Scientist: The target is a PH domain-containing protein from Clostridium, possibly just one domain of it, and the binder is a nanobody. How does the starting design sit?

Target: MEGVELINEMPKATIKTNGIGGSHYSIGYFKLEGYGNTPIYIYRNSSPYLKIKLKDTYVFINGEKPDITKEYYGEIKEAIKR

Starting nanobody: QVQLVQSGGGLVQAGGSLRLSCAASVRDILILNAGWYRQAPGKQRELVADISLFRKINYADSGKGRFTISRDNAKNTVYLQMNRLKPEDTAVYYCHASFVYGGFEEAWGQGTQVTVSS

Backbone model:
Amino acid sequence: MEGVELINEMPKATIKTNGIGGSHYSIGYFKLEGYGNTPIYIYRNSSPYLKIKLKDTYVFINGEKPDITKEYYGEIKEAIKR
Amino acid sequence: QVQLVQSGGGLVQAGGSLRLSCAASVRDILILNAGWYRQAPGKQRELVADISLFRKINYADSGKGRFTISRDNAKNTVYLQMNRLKPEDTAVYYCHASFVYGGFEEAWGQGTQVTVSS
């Protein structure tokens, strides 16, 4: 992993949806403004989110609750520092 | 292609312990869900334990209380600590993971033999 950011809002998804979109979460590939077709694993009603930079892609994830997301942010941030 | 490289296993006496490891062959990876499965001769492959990205854990009854799954996100490695081993635990053990590497993918490890002698 090359980087991680804690963000408060997801980028807007466009009309293309190749993932499972429900009332509470999105999983799969979504075309996002500014990012193109991007892997997502998120609970949409639980801010914040993690924007993770891999070599060839971004991926957006979060946990079901804010505290879970923040805990994982700390873990990834420490892993990147090594 | 990402490979899940297993280590650990081997021959132990009943009551002994083993620690299995499953490491991704690349560093630029996000492991989502991972688990350990086993297959004894003449039996179907069965779940032993799994762990989610957010550390939600499930154990099968066969190893509950004796086996511990864990993950080290910094090393992209998943572990199975097996304690108080019984001859019935003899099987080939496989790790499985879903992950992001360019896109959503999944893989199985190569398998490792665990043999528990009485």
């Amino acid at each position: 992993m090359e980087g991680v950011e804690l963000i408060n809002e997801m980028p807007k998804a466009t009309i293309k949806t190749n993932g499972i979109g429900g009332s509470h979460y999105s999983i799969g590939y979504f075309k996002l403004e500014g990012y193109g077709n991007t892997p997502i694993y998120i609970y949409r009603n639980s801010s914040p989110y993690l924007k993770i930079k891999l070599k060839d892609t971004y991926v957006f994830i979060n946990g079901e609750k804010p505290d879970i997301t923040k805990e994982y942010y700390g873990e990834i941030k420490e892993a990147i520092k090594r | 292609q990402v490979q899940l490289v297993q280590s650990g296993g081997g021959l132990v006496q009943a009551g002994g312990s083993l620690r299995l490891s499953c490491a991704a062959s690349v560093r630029d990876i996000l492991i989502l869900n991972a688990g350990w499965y086993r297959q004894a001769p003449g039996k179907q492959r069965e779940l032993v334990a799994d762990i989610s990205l957010f550390r939600k854990i499930n154990y099968a009854d066969s190893g509950k209380g004796r086996f511990t799954i864990s993950r080290d996100n910094a090393k992209n490695t998943v572990y199975l600590q097996m304690n108080r081993l019984k001859p019935e635990d003899t099987a080939v053990y496989y790790c499985h993971a879903s992950f992001v590497y360019g896109g959503f993918e999944e893989a199985w490890g190569q398998g490792t033999q665990v043999t528990v002698s009485s």

Colleague: All structures and outcomes here come from computation, not from experiment. Numbering runs sequentially along each chain, without an antibody scheme.

In CDR1, Leu30 rests on the target's Met1, Ile52, Val59, Ile61 and Tyr72. In CDR2, Leu53 and Phe54 meet that same helical Tyr72, while Arg55 forms a salt bridge with target Glu75. CDR3 adds packing through Val100 and Phe104. This design is our first baseline.

Scientist: What do V100I and F104V do in CDR3?

Colleague: The modelled interface deteriorates. Val100 lies against target Leu54 and Val59, while Phe104 covers target Gly28, Tyr29 and Pro39. One side chain grows and the other loses its ring, but the mutant cannot be placed reliably, so the cause stays open.

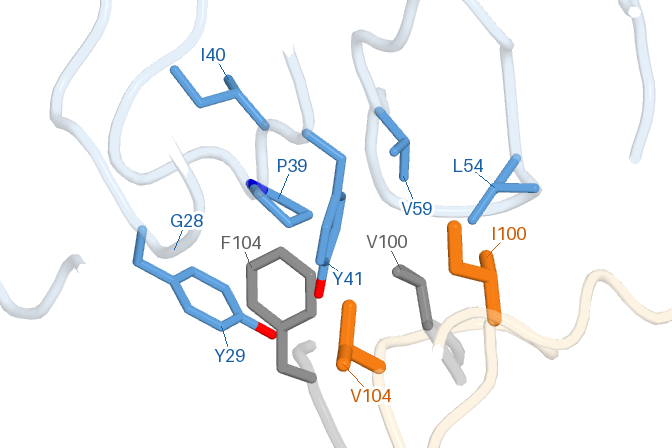
V100I and F104V near target Tyr29, Pro39, Leu54 and Val59, with old side chains gray, new ones orange and target residues blue. Each close-up shows one of several predicted models, with close polar atoms joined by dashes; the discussion ignores those that don't recur across predictions.

Scientist: And L30F with L32I, in CDR1?

Colleague: This pair is predicted to diminish binding. It puts a ring into Leu30's hydrophobic patch and alters the branching of Leu32, which touches target Tyr41. The new contacts are uncertain, and neither replacement can be singled out.

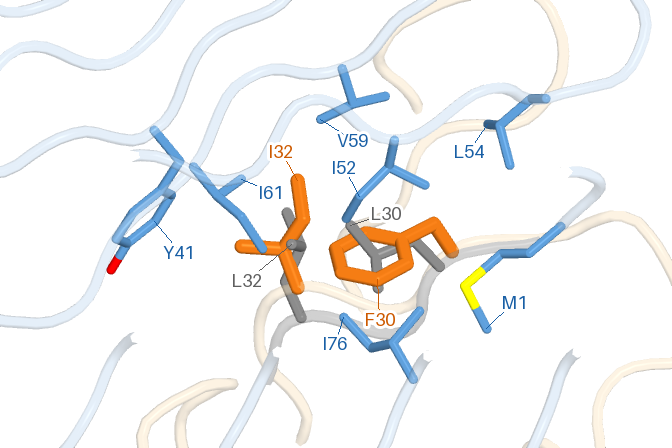
L30F and L32I beside target Met1, Tyr41, Val59 and Ile61.

Scientist: What about tyrosines in that loop, D28Y and L30Y?

Colleague: Predicted binding diminishes. Asp28 hydrogen-bonds to the backbone of target Met1 and Lys55, and Leu30 has largely nonpolar surroundings. Bulky rings bearing hydroxyls could disturb either site, though no dependable pose shows this.

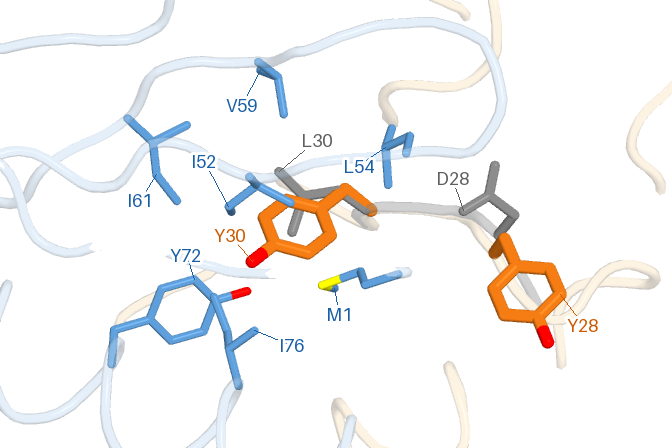
D28Y and L30Y laid onto the baseline pose, near target Met1, Leu54 and Tyr72.

Scientist: How does L30P fare alone?

Colleague: The interface deteriorates in the model. The mutant's placement is unclear, but proline restricts the backbone and lacks leucine's reach, so it probably gives up packing against target Ile52, Val59 and Ile61.

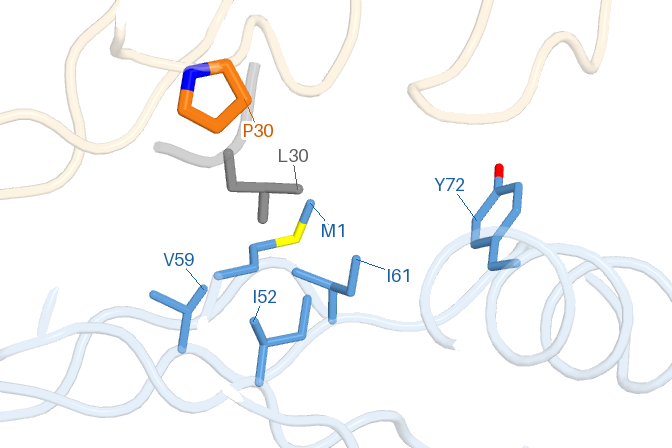
L30P with target Met1, Ile52, Val59, Ile61 and Tyr72.

Scientist: Suppose CDR1 takes R27K and D28K.

Colleague: Binding is expected to diminish. Arg27 only grazes target Met1 and Arg82. Lysine at 28 would remove a like-charge pairing with target Glu2, but might sacrifice aspartate's hydrogen bonds. Without a trustworthy structure, that remains conjecture.

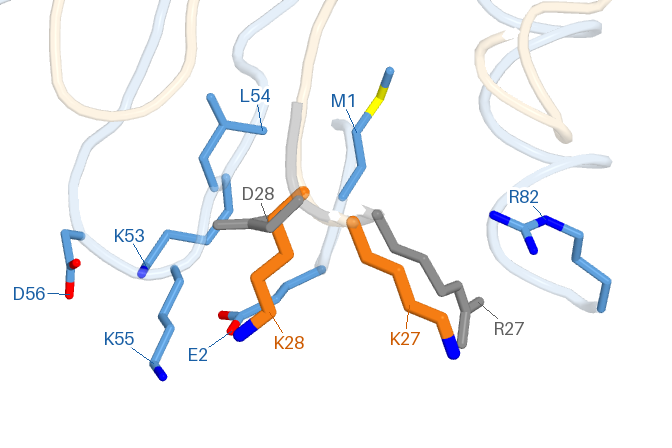
R27K and D28K laid onto the baseline pose, near target Met1, Glu2, Lys55 and Arg82.

Scientist: What comes of R55G in CDR2 together with V100I?

Colleague: The modelled interface deteriorates. Glycine cannot keep Arg55's salt bridge to target Glu75, a plausible cost. However, the pose is unresolved, and the extra bulk at position 100 may also matter.

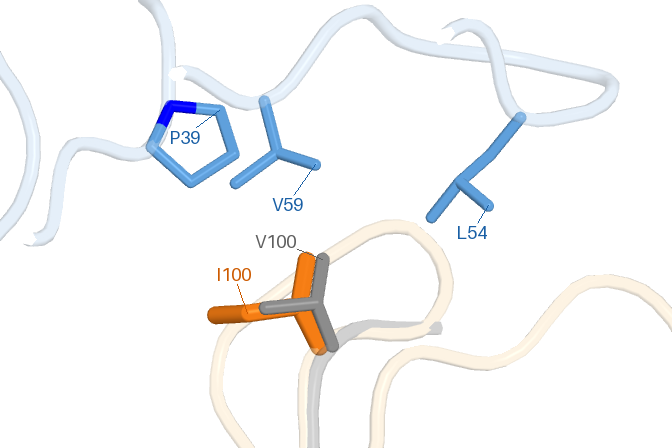
V100I laid onto the baseline pose, beside target Pro39, Leu54 and Val59.

Scientist: And L53M, in CDR2?

Colleague: Predicted binding is about the same. Flexible methionine keeps leucine's contact with target Tyr72 and also reaches Ile61, to no evident benefit. The starting design remains the baseline.

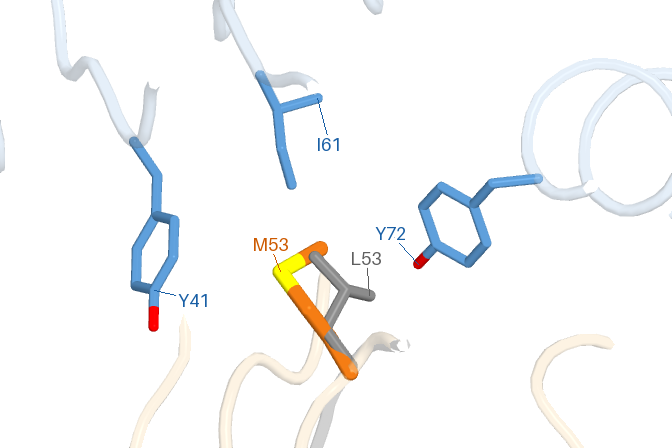
L53M near target Tyr41, Ile61 and Tyr72.

Scientist: What does G102S do in CDR3?

Colleague: The modelled interface improves, and this mutant becomes the baseline. Glycine and serine both merely brush target Thr57, so the contacts do not explain the gain. Serine may make the loop less flexible.

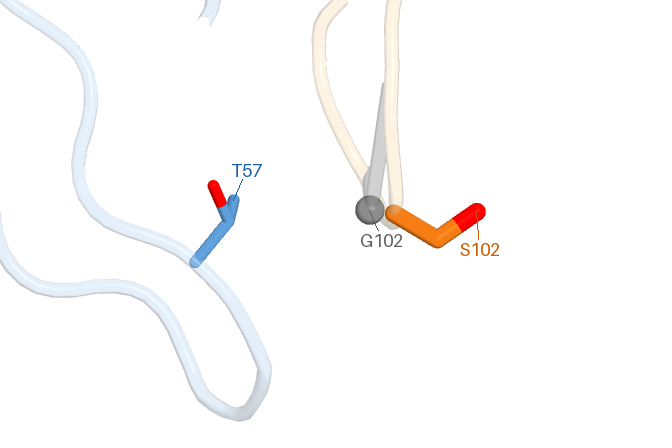
G102S beside target Thr57.

Scientist: On that background, how about F54T and F104M?

Colleague: They are predicted to diminish binding sharply. Phe54 in CDR2 lies against target Asn62, Gly63, Ile68 and Tyr72, and Phe104 in CDR3 against target Tyr29 and Pro39. Removing both rings probably costs broad packing, although where the mutant settles is uncertain.

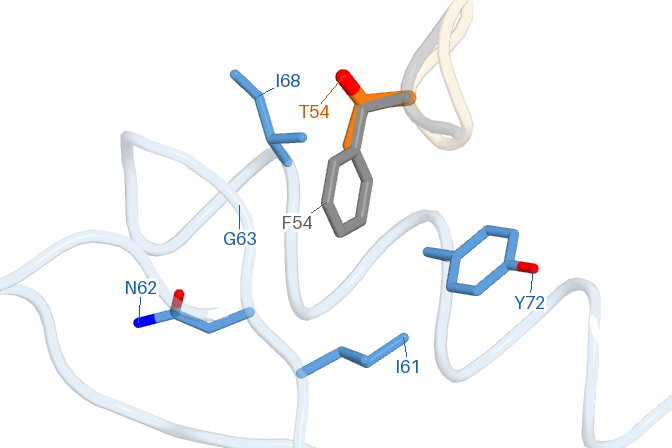
F54T laid onto the baseline pose, near target Asn62, Gly63, Ile68 and Tyr72.

Scientist: What if L30F is paired with L53V?

Colleague: The modelled interface improves greatly, and both replacements join the baseline. The nanobody shifts. Phe30 keeps target Met1, Ile61 and Tyr72, leaves Ile52 and Val59, and reaches Ile76 on the helix. Val53 meets target Tyr41 and Tyr72, hydrogen-bonding to the latter through its backbone. Binder Phe54 gains target Tyr25 and Tyr41, while binder Asp28 loses both its bond to target Met1 and its closeness to the like-charged Glu2.

A larger residue at 30 and a smaller one at 53 may together permit this seating. L30F fares poorly alongside L32I, so the ring alone cannot take the credit.

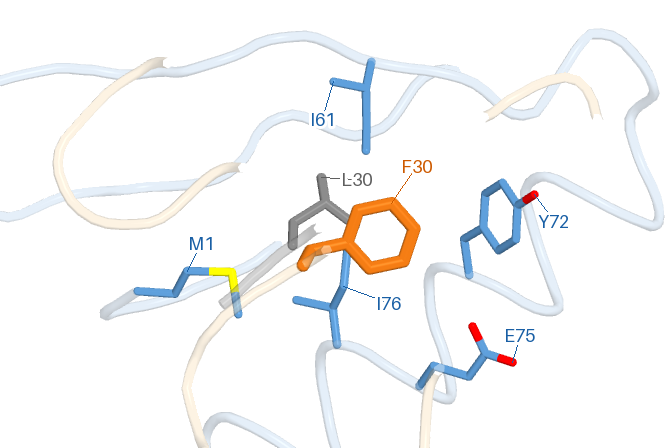
L30F with the old binder laid onto the new pose, near target Met1, Ile61, Tyr72 and Ile76.

Scientist: How does a polar replacement, V53N, behave?

Colleague: It diminishes predicted binding. Asparagine hydrogen-bonds to target Tyr43 and the Glu64 backbone, but abandons valine's contacts with Tyr41 and Tyr72. Binder Phe54 also loses target Tyr25 and Tyr41. The new polar bonds apparently do not repay the lost packing.

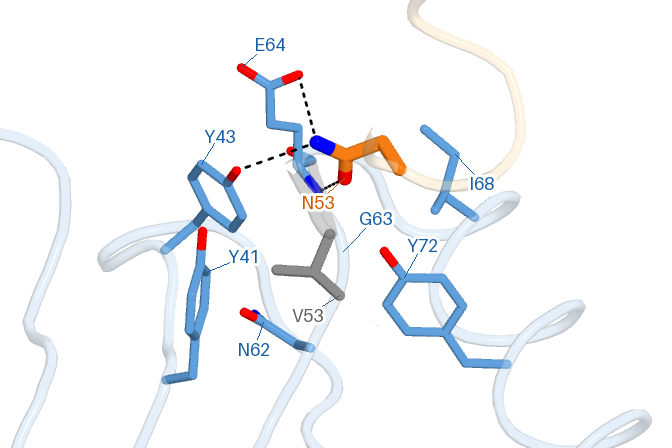
V53N among target Tyr41, Tyr43, Glu64 and Tyr72.

Scientist: What about N33D in CDR1 with F104V?

Colleague: Together they are predicted to boost binding, and both are carried forward. Asn33's hydrogen bond to target Tyr41 gives way to a glancing contact. Val104 retains the ring's contacts with target Pro39, Tyr41 and Val59, but not Ile40. Elsewhere, binder Leu32 trades target Ile61 for Tyr41, and binder Phe54 gains target Ile27.

The replaced residues themselves lose contacts, so the benefit may lie in that repacking. F104V also belongs to an earlier losing pair, so the pose or its partner probably matters.

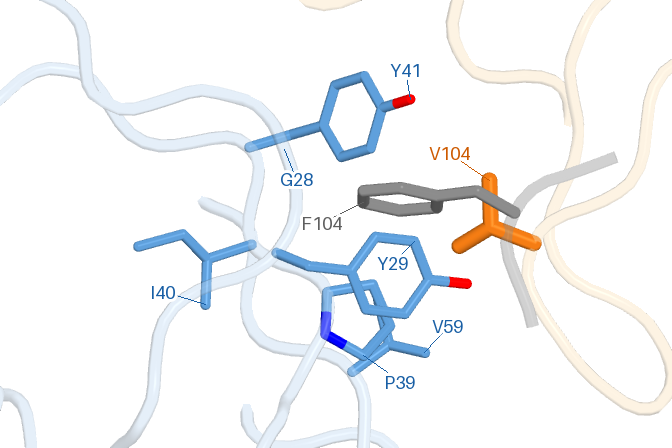
F104V near target Pro39, Ile40, Tyr41 and Val59.

Scientist: And L32I with F54H?

Colleague: The modelled interface holds roughly level, so the baseline stays. Ile32 keeps target Tyr41 and adds Ile61. His54 preserves most of phenylalanine's packing and hydrogen-bonds to the backbone of target Tyr41, Tyr43 and Asn62. These gains may be offset as binder Arg55 loses its hydrogen bond to target Tyr72, and binder Lys56 its salt bridge to target Glu64.

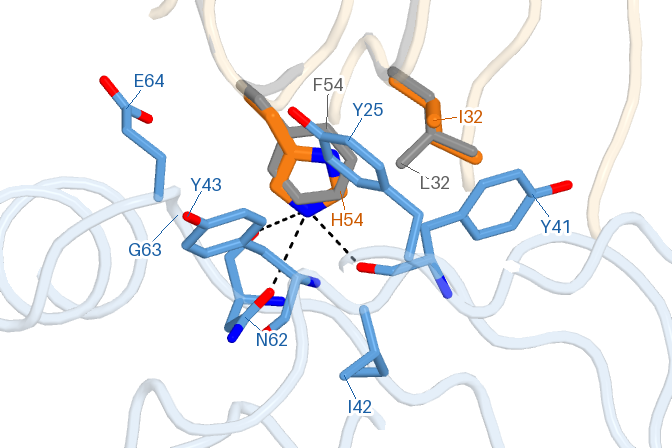
L32I and F54H with target Tyr25, Tyr41, Tyr43 and Asn62.

Scientist: What if F54H comes with R27G instead?

Colleague: Then the modelled interface deteriorates. Position 27 hardly reaches the target before or after. His54 again bonds to the target backbone, but lacks phenylalanine's packing on Tyr25, Ile27 and Glu64. The same Arg55 and Lys56 bonds disappear, along with Arg55's salt bridge to target Glu71, suggesting that the cost lies in CDR2.

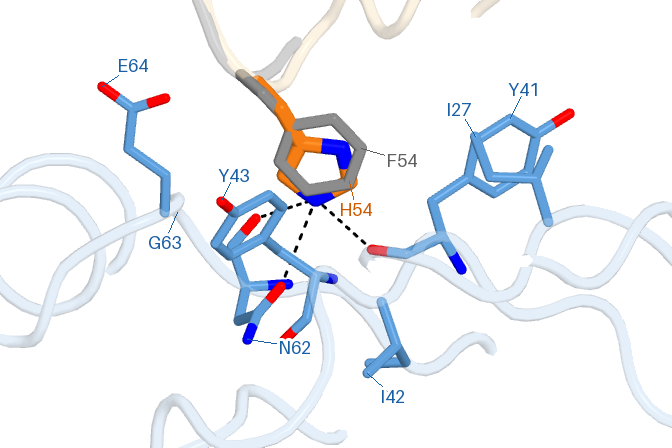
F54H near target Ile27, Tyr41, Tyr43 and Asn62.

Scientist: How does R27G do with Y101R in CDR3?

Colleague: Expected binding scarcely changes, and neither is kept. Position 101 bonds to target Met1 backbone to backbone, which arginine does just as tyrosine does. Position 27 stays peripheral.

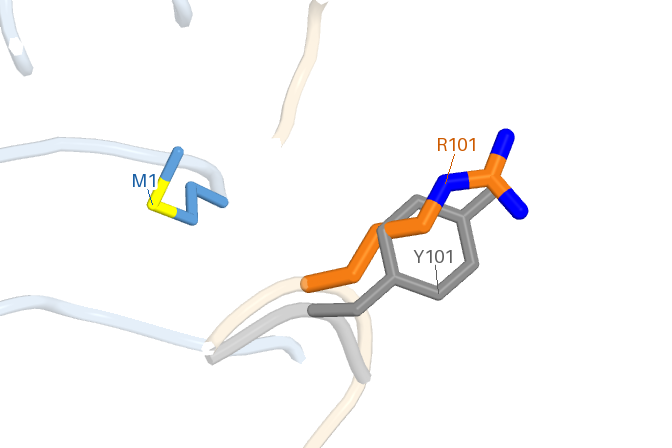
Y101R beside target Met1.

Scientist: What happens with F30R in CDR1?

Colleague: Predicted binding diminishes. Arginine still lies along target Met1, Tyr72 and Ile76 and adds a salt bridge to Glu75, but it loses Ile61. Binder Val100 also leaves target Ile52. A charge seems to suit this hydrophobic patch less well than the ring.

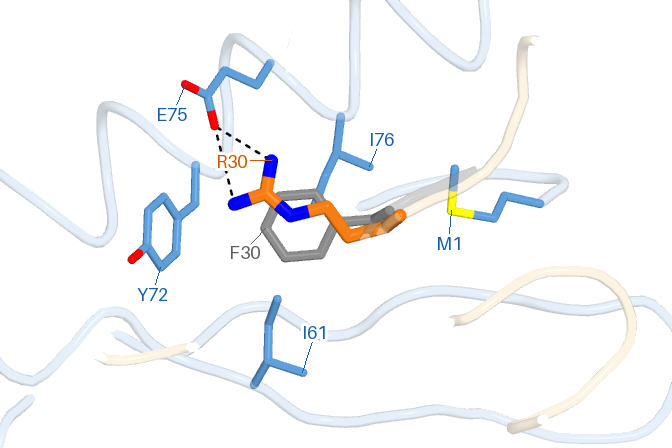
F30R among target Met1, Ile61, Tyr72, Glu75 and Ile76.

Scientist: And R27G by itself?

Colleague: The modelled interface is about as good as before, so the baseline stands. Either residue only skims target Ala79 and Arg82. This points to F54H as the likely liability when the two are combined, and L32I may compensate for it in the other histidine mutant.

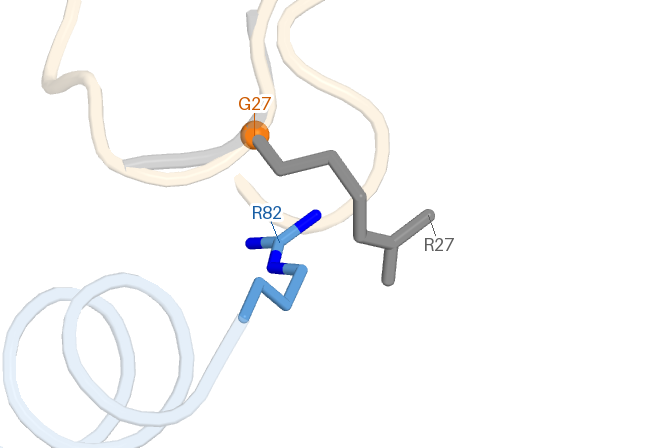
R27G near target Arg82.

Scientist: Which design comes out best overall?

Colleague: The one carrying L30F, N33D, L53V, G102S and F104V. Its interface is confidently predicted and greatly improved over the start.

Final nanobody: QVQLVQSGGGLVQAGGSLRLSCAASVRDIFILDAGWYRQAPGKQRELVADISVFRKINYADSGKGRFTISRDNAKNTVYLQMNRLKPEDTAVYYCHASFVYSGVEEAWGQGTQVTVSS

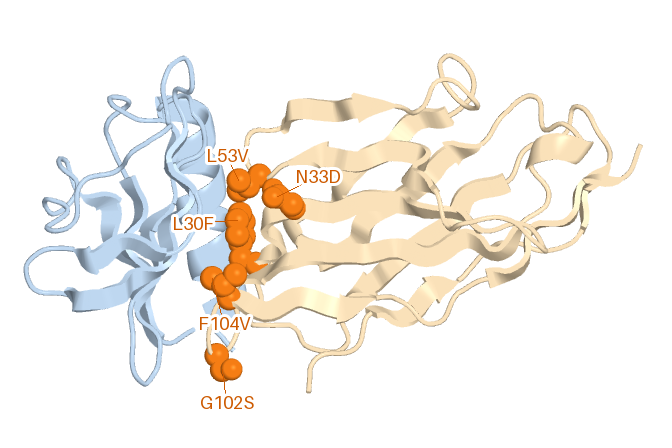
The final complex, with the target pale blue, the binder pale orange and side chains that differ from the start as orange spheres.

Scientist: So what does this target want from a binder?

Colleague: The predictions favor hydrophobic packing across its strands and helix. That means phenylalanine at binder position 30, against target Met1, Ile61, Tyr72 and Ile76, paired with compact valine at 53. Another phenylalanine at 54 spans target Tyr25, Ile27, Tyr41 and Tyr43, while the binder's aliphatic Leu32, Val100 and Val104 cover the area around target Tyr41 and Val59.

Around that core, the favored design sets positive Arg55 and Lys56 against target Glu71 and Glu64, and framework Asn73 hydrogen-bonds to target Glu75. Serine is preferred to glycine at binder position 102, while 27 and 101 tolerate the replacements tried.

The predictions disfavor proline or arginine at 30, asparagine at 53, and gaining polar bonds at the expense of core packing or the neighboring salt bridges.